# Reshaping a minibinder against a bacterial glycosyltransferase 2-like protein

Let's begin with the surface our binder covers: a largely hydrophobic patch of helices, bordered by basic residues and a short loop. It belongs to a bacterial glycosyltransferase 2-like domain-containing protein.

Here is the target: MLNAAAVIPTYNERENIGQLLERIYACVPDLHVWIVDDNSPDGTGNYAEQLRSQYPGRLFVIHRERKTGFGQACIEGFSRTLAAGYDYILQMDADLSHDPQCIPGFLKEVRSCDLVIGSRYVGGIRIMGWALWRLILSSAGTWYVRRVTGMRLTDTTTGYLCWRALALKVIGIDRLFSNGYLFLVELKYKAFRQGLRIREIPIVFYERRFGRSKLDWNIVLEALVGVFRLRLTR

Our 86-residue minibinder lays two helices across that patch, and starts as: SEEEEEQDERDTKEVYREHKEILKGPKKELDAMWDEVEEMKENGEDASKAEAEYNAAAHDRMFSAFGQMADVVDEVLARQAARAAQ

Predicted complex (target, then binder):
């Protein structure tokens, strides 16, 4: 019997959550899943609550009182699952970008390390549906993160992760404060700074929104500033 | 310590001020190039060359900004190390 939980933050994922759970439980029937709903106005949290009867004892729903952002929802999920005593904590997105068929690979690999990262790039690029500039941005951004932080990871911004529970305790989740993609870089950087054993496994990433042809420079600006600030603090 | 956090905040603000052109400069240029692409498409014109030029500029500006900021980080870290050694 697997002592693992998945933490899945949600905001306006009403259309996706049912299918996501079906696919997860088809791959890993005994996985415990903790939905952390960030006060979705579309009823995502209430619908997830209704779905609990289909997955007795395996599905849990945390209802946040207000929208706080991806990072804070993740932190609550980590805190609640750590308090519940799981040995392994998987993290994944709710929007069907992450293929649940990868979950068994995460759970296998995490037994011999502290953090498993699902990389869109290790062993070759495996991204469906990105415009060329998004691939360029991701490549340049990853180069920048590696150059600035010293991390030797191929995918510094992926949200498909699996942690040994003790590793989350060691990095100090109560002091994580970034949101968005910077939060994901912060997590990995703190694991790196602590000398934790980190492994990457390949995943296929499915873009759920069509990429715009126009580059949003604010995305580049967030990466430039956020990684800079992360490196300089401490 | 509060002193270290205060210094880190000052270092961050200094970098933003000193390197504003790296952080914000390309947006106006890129937006103008994109507006031209969209105008051509709205007029039924072939925008393929203008779009290629836009993509090339976006690529060049992204790599330039990341490269320049990486060098700025090295400089700031060297200054921090020098202060700690005093």
């Amino acid at each position: 019997m697997l002592n693992a939980a998945a933490v899945i933050p949600t905001y306006n994922e009403r259309e996706n959550i049912g299918q996501l759970l079906e696919r997860i439980y088809a791959c890993v029937p005994d996985l415990h899943v903790w939905i952390v709903d960030d006060n979705s106005p579309d009823g995502t949290g209430n619908y997830a609550e209704q779905l609990r009867s289909q997955y007795p004892g395996r599905l849990f729903v945390i209802h946040r009182e207000r929208k706080t952002g991806f990072g804070q929802a993740c932190i609550e999920g980590f805190s609640r699952t750590l308090a519940a005593g799981y040995d392994y904590i998987l993290q994944m997105d709710a929007d069907l970008s992450h293929d649940p068929q990868c979950i068994p690979g995460f759970l296998k690999e995490v037994r011999s390390c502290d953090l498993v990262i699902g990389s869109r790039y290790v062993g070759g690029i495996r991204i469906m549906g990105w415009a060329l500039w998004r691939l360029i941005l991701s490549s340049a951004g990853t180069w920048y993160v590696r150059r600035v932080t010293g991390m030797r990871l191929t995918d510094t911004t992926t949200g498909y992760l699996c942690w040994r529970a003790l590793a989350l305790k060691v990095i100090g989740i109560d002091r994580l404060f970034s949101n968005g993609y910077l939060f994901l870089v912060e997590l990995k950087y703190k694991a790196f700074r602590q000398g934790l054993r980190i492994r990457e496994i390949p995943i296929v990433f499915y873009e759920r929104r069509f990429g715009r042809s126009k580059l949003d420079w604010n995305i580049v600006l967030e990466a430039l500033v956020g990684v800079f600030r992360l490196r300089l603090t401490r | 310590s509060e002193e270290e956090e205060e210094q880190d905040e000052r270092d961050t603000k200094e970098v933003y001020r000193e390197h504003k052109e790296i952080l914000k400069g390309p947006k106006k240029e890129l937006d103008a190039m994109w507006d031209e692409v969209e105008e051509m498409k709205e007029n039924g014109e072939d925008a393929s060359k203008a779009e290629a030029e836009y993509n090339a500029a976006a690529h060049d500006r992204m790599f330039s900004a990341f490269g320049q900021m990486a060098d700025v980080v090295d400089e700031v870290l060297a200054r921090q190390a020098a202060r700690a050694a005093q």

None of these binders has been made or tested; their structures and binding effects are all predictions. Each candidate is built on the best design so far, the baseline, and compared with it.

## M69→P

The M69→P candidate shows greatly reduced predicted binding. In the baseline, M69 on the binder's second helix rests against the target's Y144, L224 and F228. With proline, the binder cannot be placed reliably. Proline lacks the backbone hydrogen that a helix needs, so it probably distorts the helix as well as removing hydrophobic bulk.

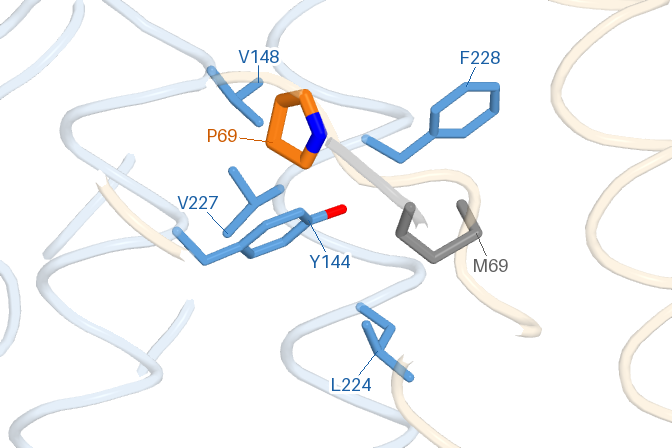
M69→P is overlaid on the earlier pose, with the old side chain gray, the new one orange, and target residues including Y144, L224 and F228 blue. The close-ups each come from a single predicted structure, whose polar contacts are dashed; the text counts only contacts that most of the models share.

## F63→Y

In terms of predicted binding, F63→Y is neither a gain nor a loss. This second-helix ring keeps its contact with the target's A140, leaves I136 and forms a hydrogen bond to S139. That looks like an even trade, and we keep phenylalanine.

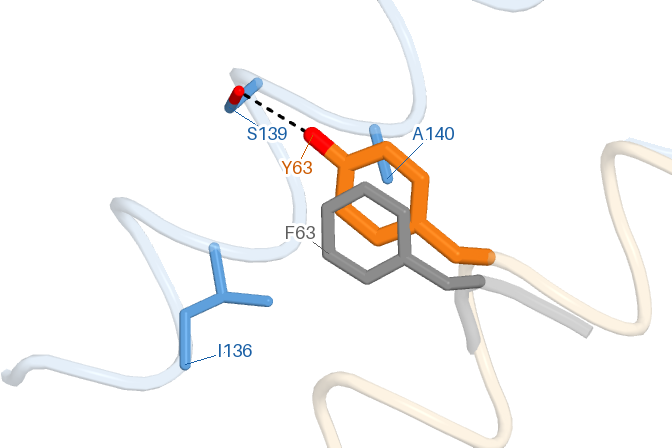
F63→Y is shown beside target residues I136, S139 and A140.

## D31→S

With D31→S in place, we expect about the same binding. The first helix loses a salt bridge to the target's K214, which serine only grazes, while the binder's K27 gains a hydrogen bond to target N218. The bridge appears dispensable, but the baseline stands.

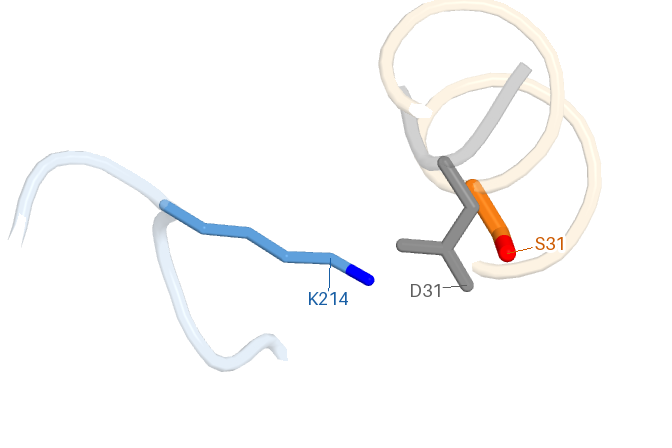
D31→S is shown near the target's K214.

## E9→N

The predicted consequence of E9→N is preserved binding. Neither side chain at this first-helix position makes lasting contact with the target, which may be why removing the charge matters little. We keep E9.

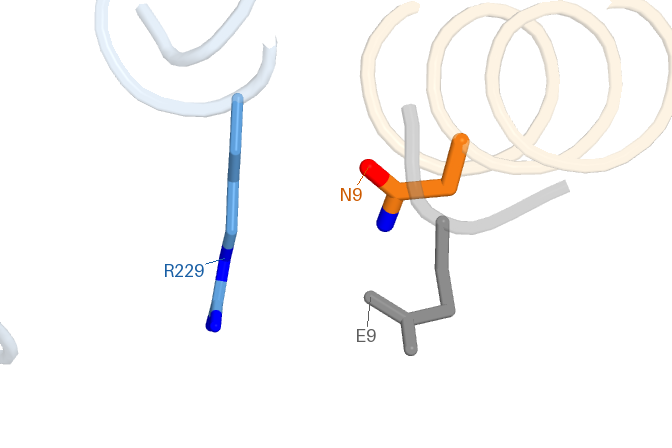
E9→N is shown with the target's R229.

## N55→Q and R61→P

The candidate carrying N55→Q and R61→P shows far weaker computed binding. On the baseline's second helix, N55 just brushes target S213, and R61 lies against W217. The candidate has no dependable bound arrangement. A mid-helix proline is the natural suspect, though we cannot separate the substitutions, and we drop both.

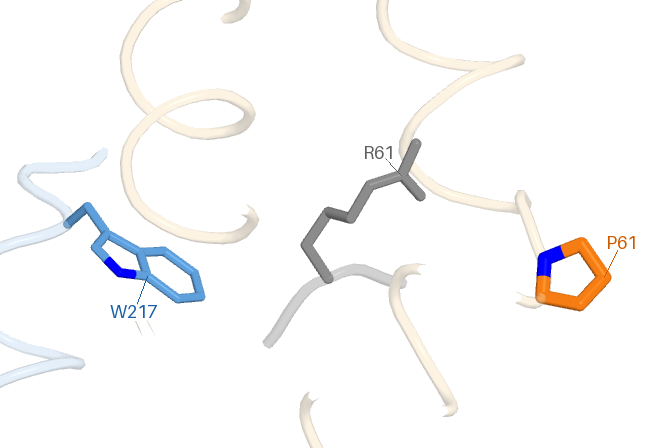
R61→P is overlaid on the earlier pose beside the target's W217.

## I22→V

For modelled binding, I22→V is level with the baseline. Isoleucine on the first helix only skims the target's W217 and L224, and the shorter valine has no steady partner. Other contacts come and go. The position seems peripheral, and I22 stays.

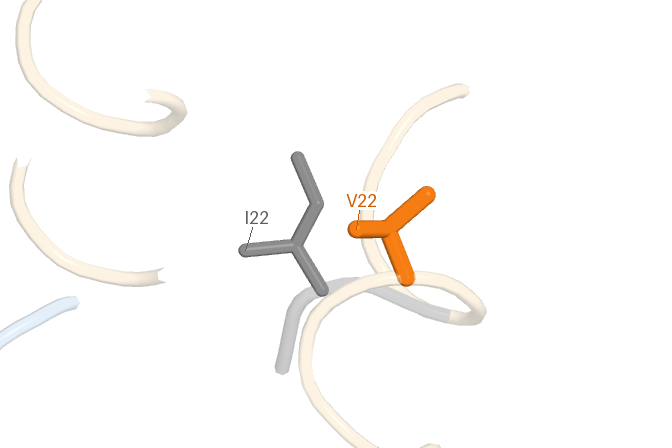
I22→V is shown with no target residue close enough to draw.

## Q80→W

With Q80→W, the binder is predicted to hold the target about as well as before. Near the end of the second helix, glutamine hardly reaches target L232, whereas tryptophan leans on L232 and R234. Contacts elsewhere are both gained and lost, so covering more of this edge brings no clear return. We keep Q80.

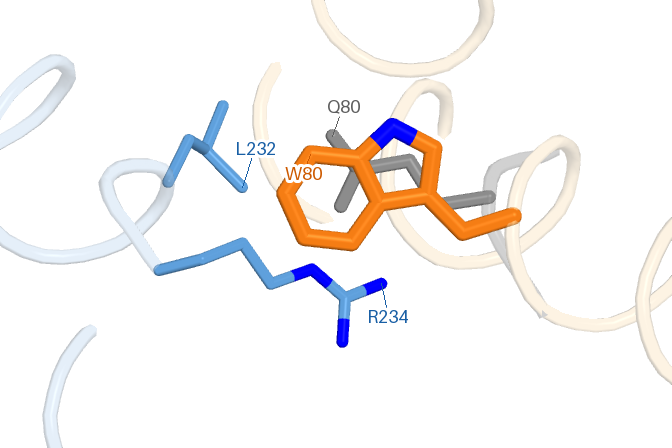
Q80→W appears with target residues L232 and R234.

## K27→R and G67→A

Together, K27→R and G67→A leave predicted binding about the same. On the first helix, arginine retains contact with target W217 and adds a hydrogen bond to N218. On the second, alanine meets target W143, which glycine scarcely touches. However, the binder's K41 comes near the similarly charged target R212, and some packing is lost elsewhere, perhaps offsetting these additions. Neither is kept.

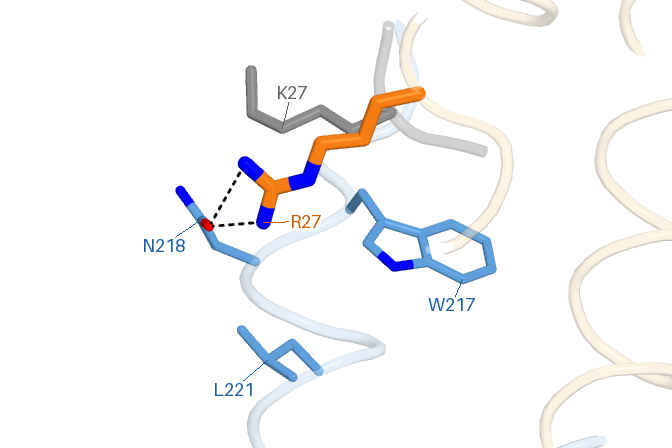
K27→R appears with target residues W217, N218 and L221.

## P26→Q

The P26→Q candidate shows reduced predicted binding. P26, in the first helix, sits against the target's W217, and glutamine largely loses that contact. Proline rings pair well with aromatic faces, and this one may also shape the backbone, since the binder's T12, Y16 and L23 all change their contacts. The proline stays.

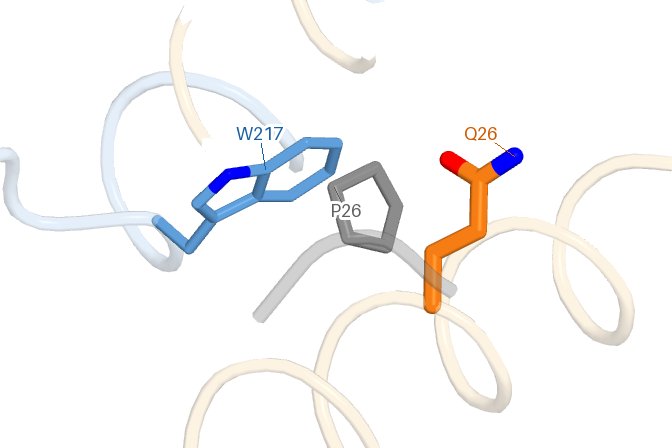
P26→Q is shown beside the target's W217.

## K27→E

In computed binding, K27→E is no step forward or back. Lysine lies along the target's W217, while glutamate finds no lasting partner, and the binder's L30 also leaves that ring. Lysine, arginine and glutamate all fare similarly, suggesting that charge matters little here. The baseline is unchanged.

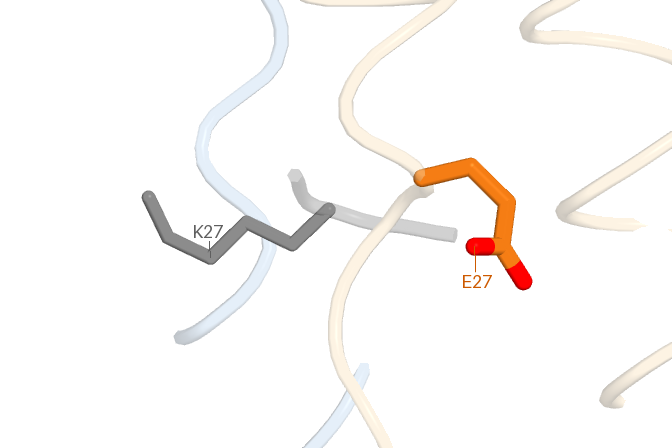
K27→E is shown with the old binder overlaid on the new pose and no target residue near enough to draw.

## I22→P and F66→I

With I22→P and F66→I in place, we expect much poorer binding. In the baseline, I22 is marginal, but the second helix's F66 nestles among target residues including L137, A140, G141, Y144, V220 and L224. The candidate's placement is too uncertain to read. Isoleucine may underfill that pocket, proline may disrupt the first helix, or both. We keep neither.

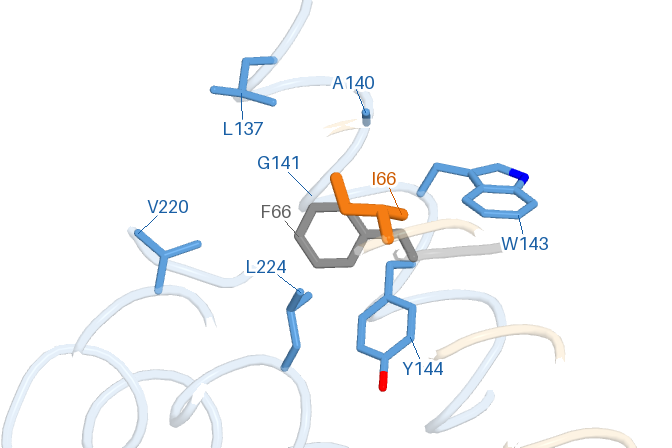
F66→I is shown with target residues including L137, A140, Y144, V220 and L224.

## Y54→K and V73→R

The predicted consequence of Y54→K with V73→R is severely weakened binding. Both sit on the second helix: Y54 touches target K214 and hydrogen-bonds to the backbone of L215, while V73 fits against V148 and F228. No trustworthy complex emerges afterward. Positive charges plausibly suit neither the basic loop nor the hydrophobic patch, but either substitution could be responsible. Both are discarded.

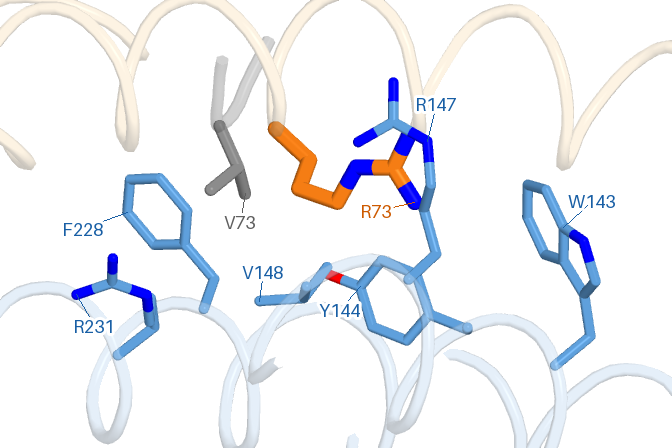
V73→R is overlaid on the earlier pose near target residues including R147, V148, F228 and R231.

## A58→D

The A58→D candidate shows greatly improved predicted binding. Alanine on the second helix hardly reaches target L215, whereas aspartate rests against I136. The first helix also changes its grip: D8 meets target L232 and Y16 meets L221 and V225, while L23 gives up L224, V225 and a backbone hydrogen bond to W217.

Aspartate is an odd partner for isoleucine. Its extra reach may help, but the contacts do not fully explain so large a gain. This becomes our baseline.

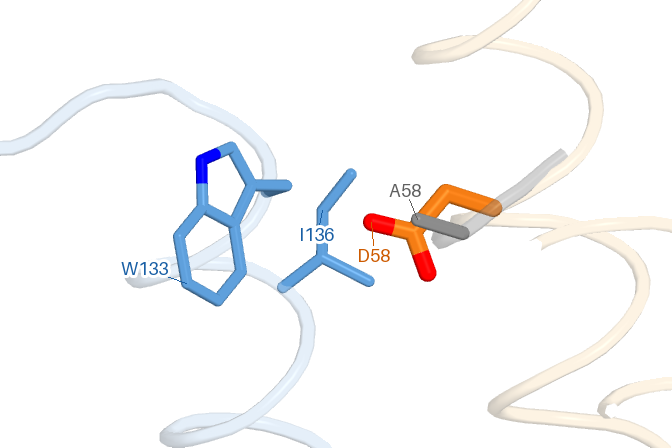
A58→D appears with target W133 and I136, the old binder overlaid on the new pose.

## D58→F and M69→A

In terms of predicted binding, D58→F with M69→A is an improvement over that baseline. Phenylalanine retains target I136 and adds W133, L137 and L215, while alanine at 69 largely withdraws from Y144 and L224. The binder's H19 trades target Y144, hydrogen bond included, for L224 and V225.

An aromatic ring in a hydrophobic hollow is an appealing explanation, but neither substitution is tried alone. We carry both forward.

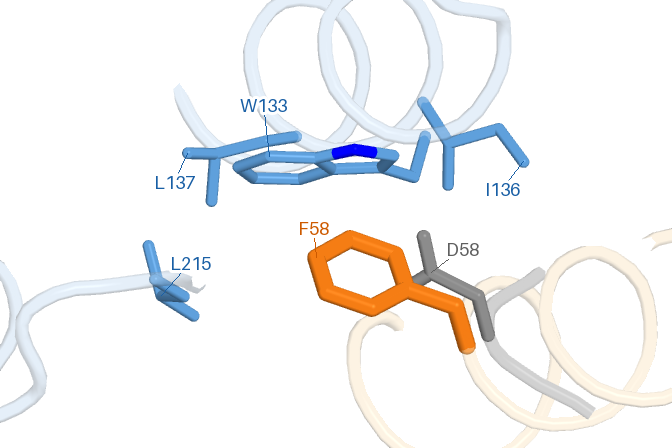
D58→F is shown among target residues W133, I136, L137 and L215.

## L30→G

With L30→G in place, binding is expected to stay about the same. The first helix loses leucine's contact with target W217, and glycine offers no replacement. Neighboring binder residues may cover that ring well enough. We retain L30.

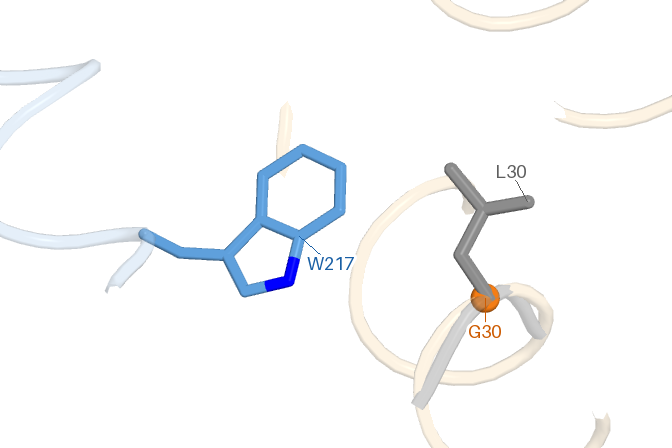
L30→G is shown beside the target's W217.

## D35→A and K41→L

The computed result of D35→A with K41→L is preserved binding. On the first helix, alanine gives up a salt bridge to target K214, but the binder's D31 takes it over. Leucine replaces a like-charge encounter with target R212 by a packing contact, while the binder's W34 leaves target W133. These effects may cancel, and neither substitution is adopted.

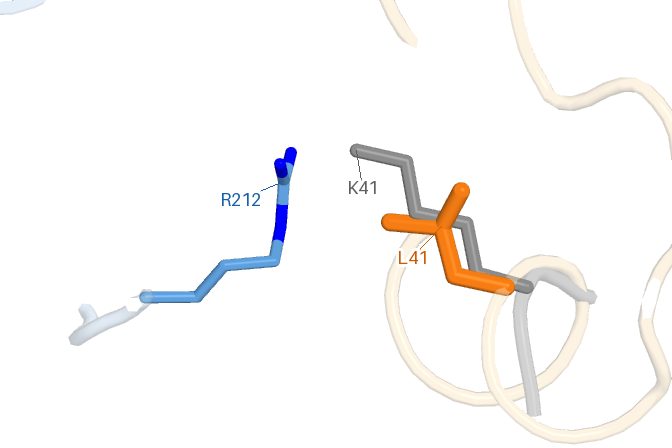
K41→L is shown beside the target's R212.

## V15→L and F58→M

The candidate with V15→L and F58→M shows essentially unchanged predicted binding. Leucine on the first helix meets target F228, just as valine does. Methionine keeps W133 and I136 but loses L137 and L215. The binder's N55 now leans on W133 and I136, and its M62 on L137, possibly compensating. The baseline stands.

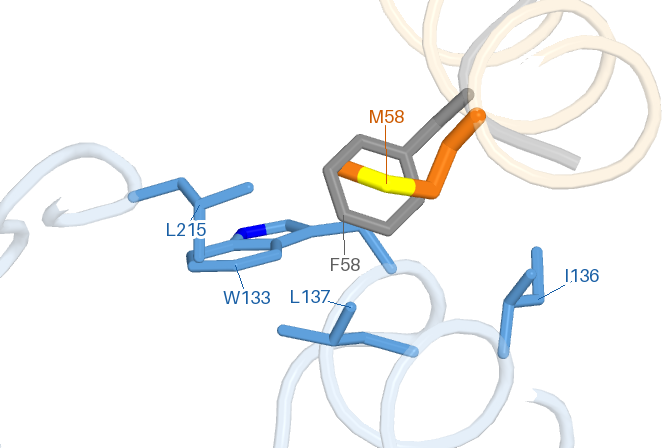
F58→M is shown among target residues W133, I136, L137 and L215.

## What this target wants from a binder

The best design overall carries A58→F, reached by way of aspartate, and M69→A. It is predicted to bind far better than the start, with a confidently modelled interface.

Its sequence is: SEEEEEQDERDTKEVYREHKEILKGPKKELDAMWDEVEEMKENGEDASKAEAEYNAAFHDRMFSAFGQAADVVDEVLARQAARAAQ

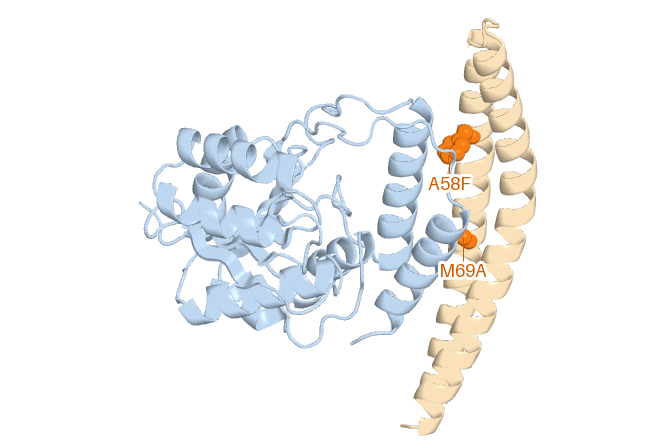
The final complex shows the target in pale blue and the binder in pale orange, with A58→F and M69→A as orange spheres.

The predictions favor a hydrophobic center on the binder's second helix. F66 sits between the target's A140, Y144, V220 and L224, and V73 covers V148 and F228, although neither is varied alone. Position 58 appears to want more reach than alanine, toward target I136: aspartate helps by itself, and phenylalanine and methionine fare similarly in their respective combinations. Alongside F58, position 69 can be small.

On the first helix, the predictions favor keeping P26 against target W217, with L23 lying across the neighboring hydrophobic surface. Around the rim, binder acids meet target bases: D71 and D74 pair with R147, D35 with K214, and E51 with R212. Their individual worth is uncertain, and substitutions at 9, 27, 31 and 80 make little predicted difference.

The predictions disfavor new prolines within the helices and, on the evidence of paired substitutions only, a smaller side chain at 66 or positive charges at 54 and 73.